A histidine in a loop of the target, a WYL domain-containing protein from Flavobacteriaceae, lay at a meeting point of the binding site, touched by both CDR1 and CDR3 of the starting nanobody. Around it were leucines and phenylalanines, bordered by polar and charged side chains.

Target sequence: MYVKAQVKKAIIDKRNIFIKYRKFDGDISERLVSDLDYNNSYTDDGFYNDHIKGFCHLRGEERTFRVSRITSITLL

Starting nanobody: QVQLQESGGGLVQAGGSLRLSCAASGRTSGIEYMGWYRQAPGKERELVATITRGGEPNYADSVRGRFTIARDNAKNTVYLQMNSLNPEDTAVYYCNAVGRDPSGRRKETYWGQGTQVTVSS

In silico complex, binder last:
Amino acid sequence: MYVKAQVKKAIIDKRNIFIKYRKFDGDISERLVSDLDYNNSYTDDGFYNDHIKGFCHLRGEERTFRVSRITSITLL
Amino acid sequence: QVQLQESGGGLVQAGGSLRLSCAASGRTSGIEYMGWYRQAPGKERELVATITRGGEPNYADSVRGRFTIARDNAKNTVYLQMNSLNPEDTAVYYCNAVGRDPSGRRKETYWGQGTQVTVSS
Repeated sequence: MYVKAQVKKAIIDKRNIFIKYRKFDGDISERLVSDLDYNNSYTDDGFYNDHIKGFCHLRGEERTFRVSRITSITLL
Repeated sequence: QVQLQESGGGLVQAGGSLRLSCAASGRTSGIEYMGWYRQAPGKERELVATITRGGEPNYADSVRGRFTIARDNAKNTVYLQMNSLNPEDTAVYYCNAVGRDPSGRRKETYWGQGTQVTVSS
């Protein structure tokens, strides 16, 4: 709930985010992410808000993030 | 293009301090973020600290309170003051810059070649 609401706010307000992200292997990474938008991959309201995309500064490229794997978020 | 040159790495005993520097040259006016990342042997690169053009810093939790990032815009240089070092801080430290091309539409990412920091117990 909280992370989902903050992601929505960041996209609407065009703000960058600093996140802790749980990778598939269970490790936590910290990411600076900019140019946020929803990743329009699902057909119902719950699922199409489950993924976002943005420029990941660590990777130097656009990446998709599952919202449920974001364990901490700060709007910048 | 932008070139980044790190310096200041080395060997230090646990509890010690080091100060890293990263000088940017070339087309530096488009840089929005500079920062430091690190990679230990056998591990993936991880964020250490970032700083905006305006000087606003962000830190990984593992370094908060021990490391300070600062920027000298006149010298196009970013610094990382590393205090209270422990062996887990041992890594190659990479300088990073992210900016936009002149049109403002495309992100550009630059990396230095890295500087080794080794913390002995």

Residues are numbered sequentially along each chain, not by an antibody scheme. All structures and changes in binding were computed, and none was measured at the bench.

In the starting design, the binder's CDR1 and CDR2 covered target Leu32 and Phe18, while CDR3 reached Phe55, Gly60 and Asp35. The framework also took part, resting on target Leu58 and Phe18 and forming salt bridges to Lys20 and Lys23. Each candidate carried substitutions in the binder and was compared with the template, the best design up to that point.

## Candidate 1

The binder was changed by Y33F/N58G/T109H, and a large impairment of binding was predicted. In the template, CDR1 Tyr33 hydrogen-bonded to target Asn16 and lay against Leu32 and His57, CDR2 Asn58 met Phe18, and CDR3 Thr109 met Gly60. The substitutions removed a hydroxyl, deleted a side chain and added bulk, respectively. The candidate could not be placed reliably, and no single change could be blamed.

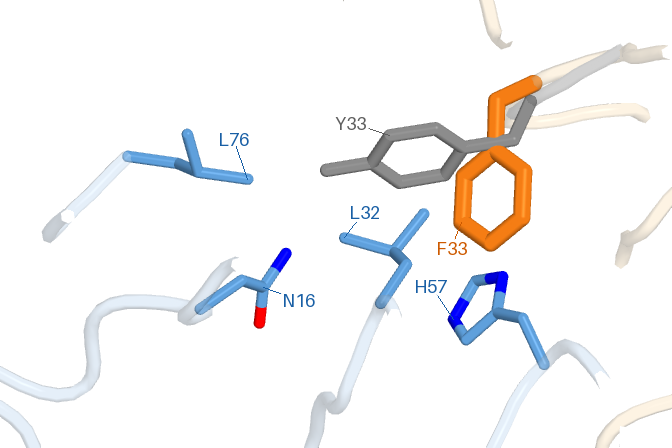
Y33F overlaid on the template's pose near target Asn16, Leu32 and His57, with the old side chain gray, the new one orange and target residues blue. These views use one predicted model apiece and draw its polar contacts as dashes; the text follows the consensus of the predictions, so the two can differ.

## Candidate 2

The computed verdict on T50N/R100G/K107G was a probable large loss of affinity. Binder Thr50 had rested on target Leu32, while in CDR3 Arg100 had formed a salt bridge with Asp35 and Lys107 had leaned on Phe55. No dependable complex emerged. Glycine could supply neither CDR3 contact, and two glycines may also have loosened the loop.

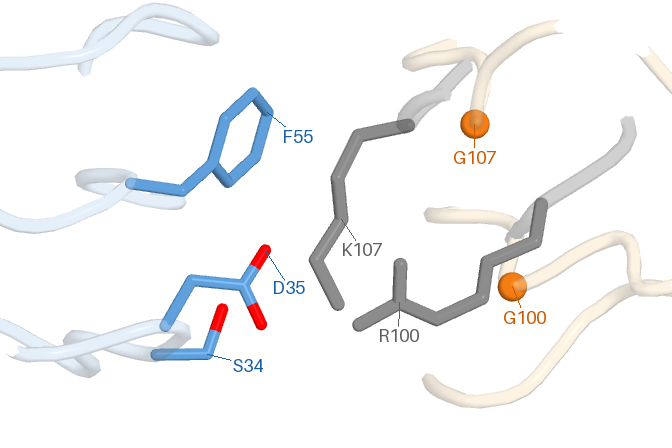
K107G and R100G overlaid on the template's pose near target Asp35 and Phe55.

## Candidate 3

Carrying Y33T/Y59T/T109R, the binder was predicted to interact far more weakly than the template, and its position became uncertain. Threonine was probably too short to replace Tyr33 against target Asn16, Leu32 and His57. However, binder Tyr59, which had grazed Phe18 and Glu30, also shrank, and a long arginine replaced the threonine beside Gly60, so the cause remained unresolved.

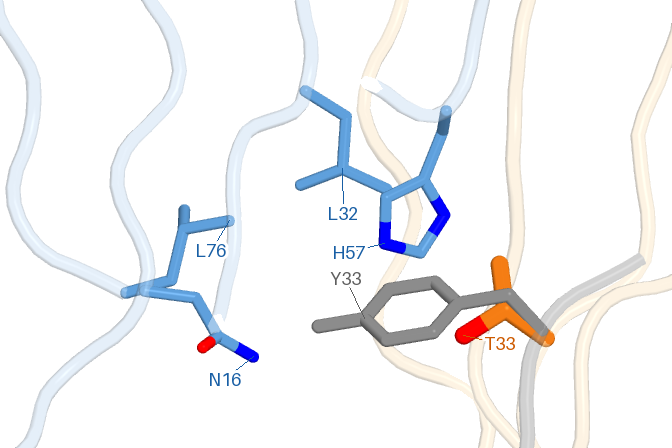
Y33T overlaid on the template's pose near target Asn16, Leu32 and His57.

## Candidate 4

According to the structural model, N58I greatly increased binding. The CDR2 asparagine had packed against target Phe18 alone, whereas isoleucine reached Phe18, Leu32 and Leu76. A branched hydrocarbon presumably suited this nonpolar patch better than an amide, which is costly to bury without hydrogen-bond partners. Binder Thr50 eased away from Leu32, and Asp61 stopped packing on Lys20 while keeping its salt bridge. This candidate became the template.

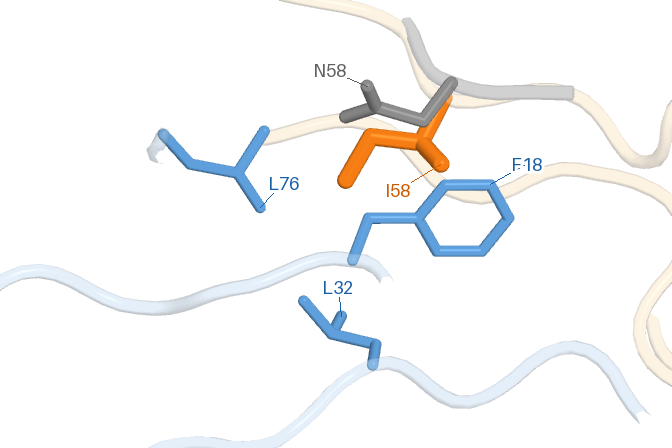
N58I with target Phe18, Leu32 and Leu76.

## Candidate 5

The binder next received Y33K, and the predicted result was a severe impairment. With no credible placement of the candidate, its contacts were unknown. A flexible, charged lysine was probably a poor replacement for the flat ring that had covered target Leu32 and His57 and held a hydroxyl toward Asn16.

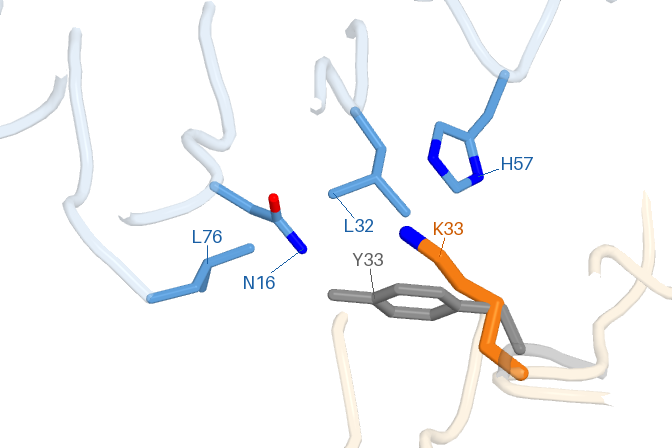
Y33K overlaid on the template's pose near target Asn16, Leu32 and His57.

## Candidate 6

For Y33H/V98A/R100K, the prediction was a steep fall in affinity, with no well-defined complex. Histidine kept a ring at binder position 33 but had less reach, alanine trimmed the CDR3 valine that had touched target His57, and lysine kept the charge facing Asp35 without arginine's forked hydrogen-bonding group. Their individual costs could not be separated.

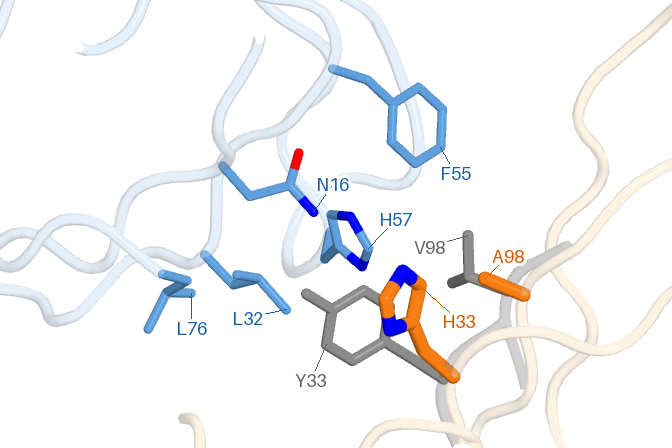
Y33H and V98A overlaid on the template's pose near target Asn16, Leu32, Phe55 and His57.

## Candidate 7

With Y33M, the modelled interaction was much weaker than the template's, and the binder's orientation was unresolved. Methionine is large and nonpolar, so hydrophobicity alone appeared insufficient beside target Leu32 and His57. The tyrosine's ring, its hydrogen bond to Asn16, or both probably mattered.

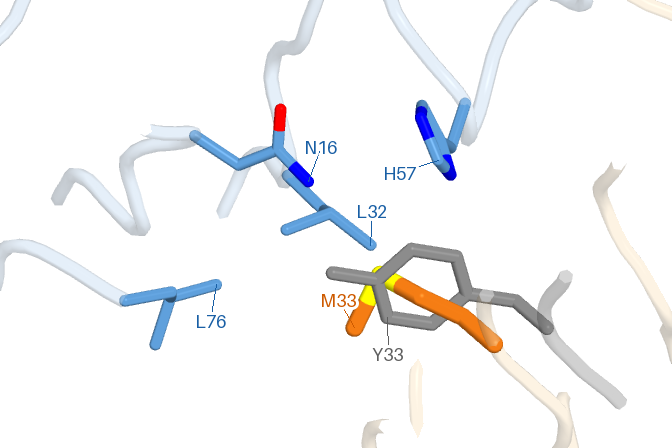
Y33M with target Asn16, Leu32 and His57.

## Candidate 8

In the model, R105K/K107P/T109A increased binding. Within CDR3, Pro107 kept the lysine's contact with target Phe55, Ala109 met Phe55 where threonine had met Gly60, and the unchanged Val98 now reached Phe55 too. Lys105 only brushed Asp35, where the arginine had made no lasting contact. Compact nonpolar groups gathered around the aromatic ring, perhaps steadied by proline, offered a plausible explanation, although no substitution was tested alone. All three passed into the new template.

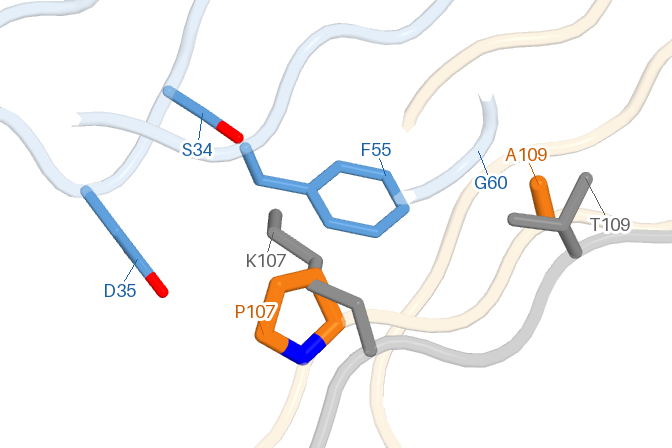
K107P and T109A with target Asp35, Phe55 and Gly60.

## Candidate 9

The binder was then altered by E108P, and a large impairment was predicted. The CDR3 glutamate had only skimmed target Phe55, and proline made no persistent contact. Elsewhere, binder Arg100 lost its salt bridge with Asp35. Proline restricts the backbone, so in this sequence it may have acted indirectly by reshaping the loop.

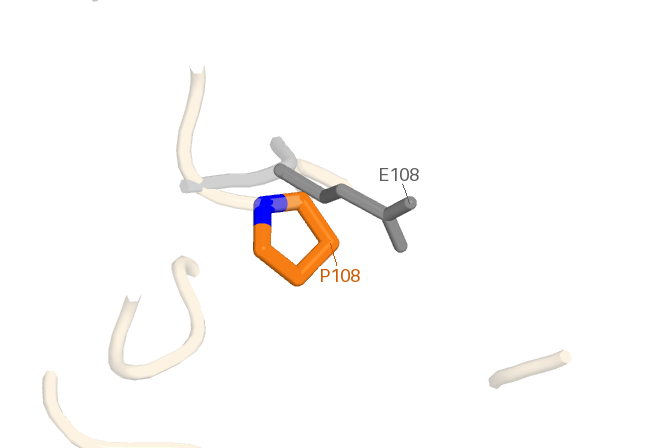
E108P, with the template overlaid on the candidate's pose and no target residue close enough to draw.

## Candidate 10

The calculation for I58D pointed to a large loss of affinity and gave no trustworthy arrangement of the two proteins. Aspartate put a charge at the binder position that had nestled among target Phe18, Leu32 and Leu76. That patch offered nothing to compensate for stripping water from a carboxylate, which likely explained the result.

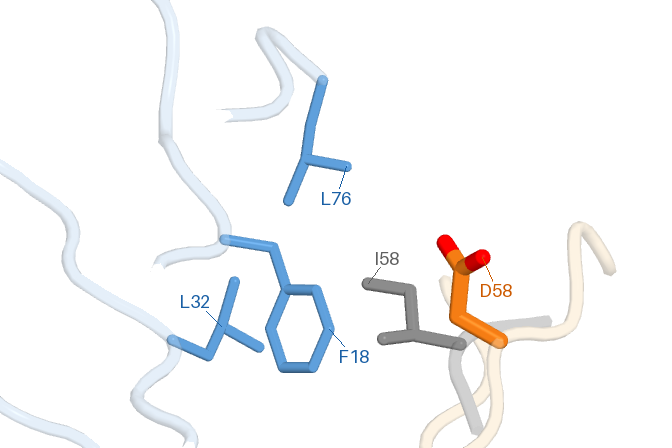
I58D overlaid on the template's pose near target Phe18, Leu32 and Leu76.

## Candidate 11

Bearing I58L/R100L/P107G, the binder was expected to hold the target far more weakly than the template did, and it could not be positioned with assurance. Leucine preserved nonpolar character at binder position 58, but the other substitutions removed the charge facing target Asp35 and the ring touching Phe55. Whether leucine alone could replace isoleucine therefore stayed open.

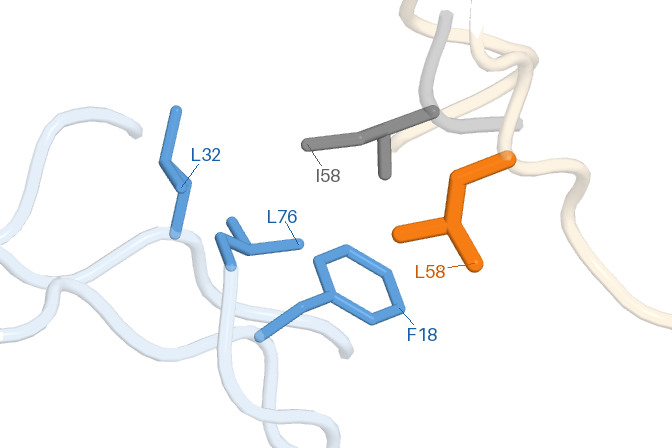
I58L with target Phe18, Leu32 and Leu76.

## Candidate 12

According to the model, Y33F/Y59E/R100G sharply decreased binding. Binder Phe33 still lay against target Leu32 and His57 but could not hydrogen-bond to Asn16, and Gly100 gave up the salt bridge with Asp35. Glu59 grazed only Phe18, where tyrosine had also grazed Glu30. Retaining the ring at position 33 was not enough here, and either lost polar contact, or the added negative charge, could have contributed.

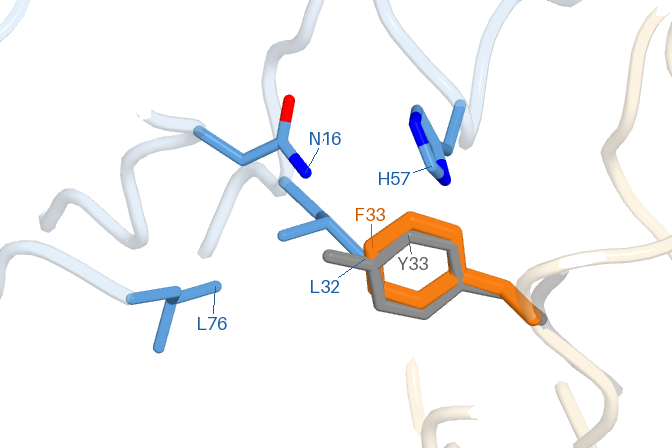
Y33F with target Asn16, Leu32 and His57.

## Candidate 13

The binder was modified by R53S, and no net effect on binding was predicted. Neither arginine nor serine at this CDR2 position made sustained contact with the target, so size and charge there seemed to matter little. The template was retained.

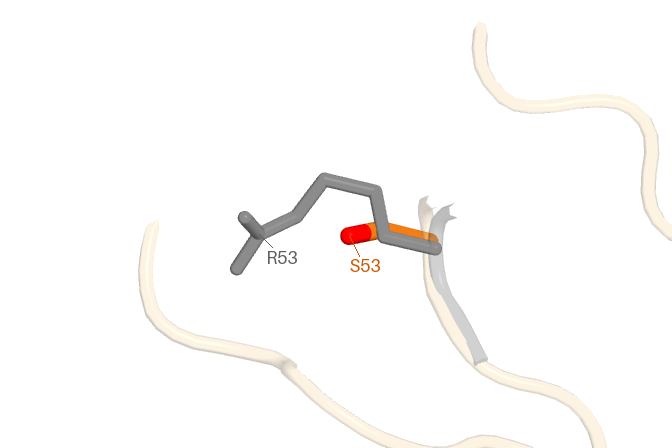
R53S, with no target residue close enough to draw.

## Candidate 14

For P102S, the computed affinity showed probably no real difference. This CDR3 position stayed clear of the target before and after the change, and proline's rigidity appeared dispensable there. The template again stood.

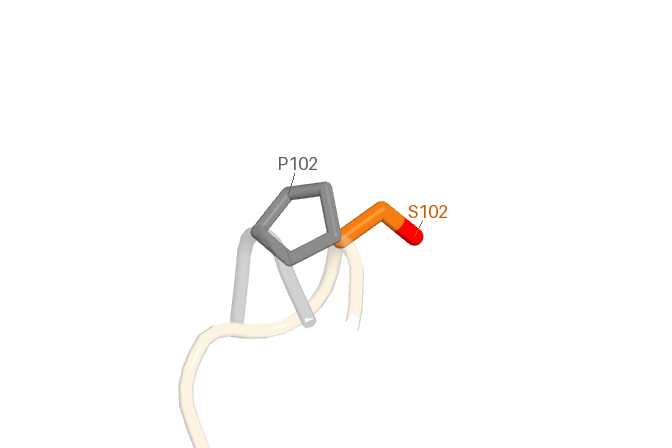
P102S, with no target residue close enough to draw.

## Candidate 15

Carrying R53S/P102S/E108P, the binder formed a predicted interaction that roughly matched the template's. Both serines remained out of contact, while Pro108 lightly touched target Phe55 and Gly60. Binder Pro107 left Phe55, but Arg106 gained a salt bridge with Asp35, Tyr37 packed against His57, and Asn96 hydrogen-bonded to the His57 backbone. These contacts may have offset the cost seen with E108P alone, though why the serines would allow this was unclear. The substitutions were not adopted.

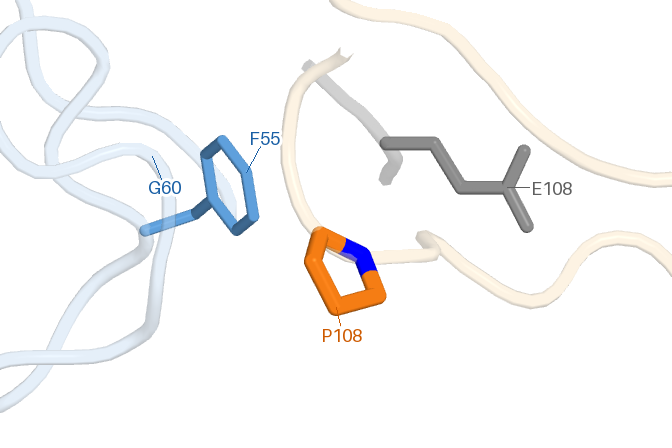
E108P with target Phe55 and Gly60.

## Candidate 16

In the structural model, T50I greatly decreased binding. Threonine at this CDR2 position had only just reached target Leu32, and isoleucine packed against it, so the contacts did not explain the outcome. Extra bulk may have disturbed neighboring binder residues that already covered Leu32.

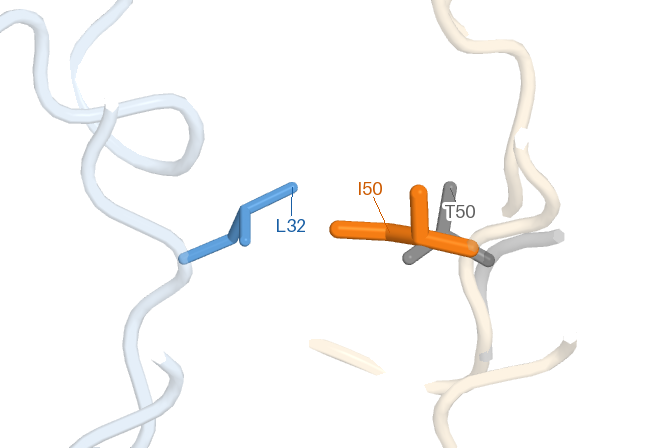
T50I with target Leu32.

## What the predictions favor

The best design was candidate 8, carrying N58I/R105K/K107P/T109A. It had a confidently modelled interface and was predicted to bind far better than the starting nanobody.

Final sequence: QVQLQESGGGLVQAGGSLRLSCAASGRTSGIEYMGWYRQAPGKERELVATITRGGEPIYADSVRGRFTIARDNAKNTVYLQMNSLNPEDTAVYYCNAVGRDPSGKRPEAYWGQGTQVTVSS

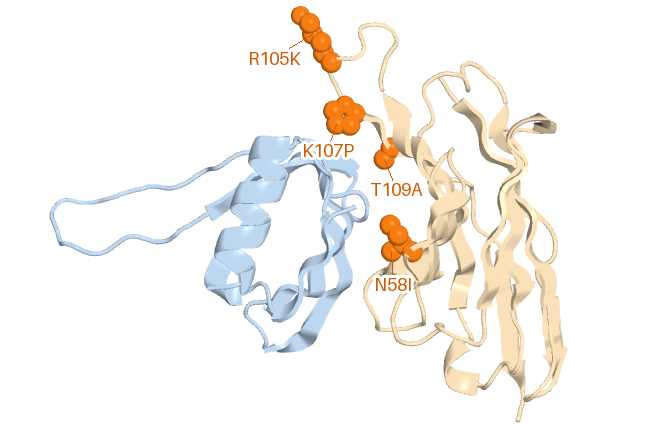
The final complex, with the target pale blue, the binder pale orange and the side chains that differ from the start as orange spheres.

The predictions favored a binder that covered the target's nonpolar patches while keeping the polar contacts around them. Position 58 called for a hydrophobic side chain, isoleucine in this case, against target Phe18, Leu32 and Leu76. Position 33 favored tyrosine, whose ring lay on Leu32 and His57 while its hydroxyl reached Asn16. Target Phe55 was well served by the compact binder set of Val98, Pro107 and Ala109.

Binder Arg100 paired with target Asp35, and every candidate that replaced it fared worse, although always with other substitutions. The framework contacts persisted but were never tested: Tyr37 and Arg45 on target Leu58, Leu47 on Phe18, Glu44 with Lys23, and Asp61 with Lys20. Binder positions 53 and 102 tolerated serine.

The predictions argued against a negative charge at binder position 58, replacement of Tyr33, isoleucine at 50, and proline at 108 on its own.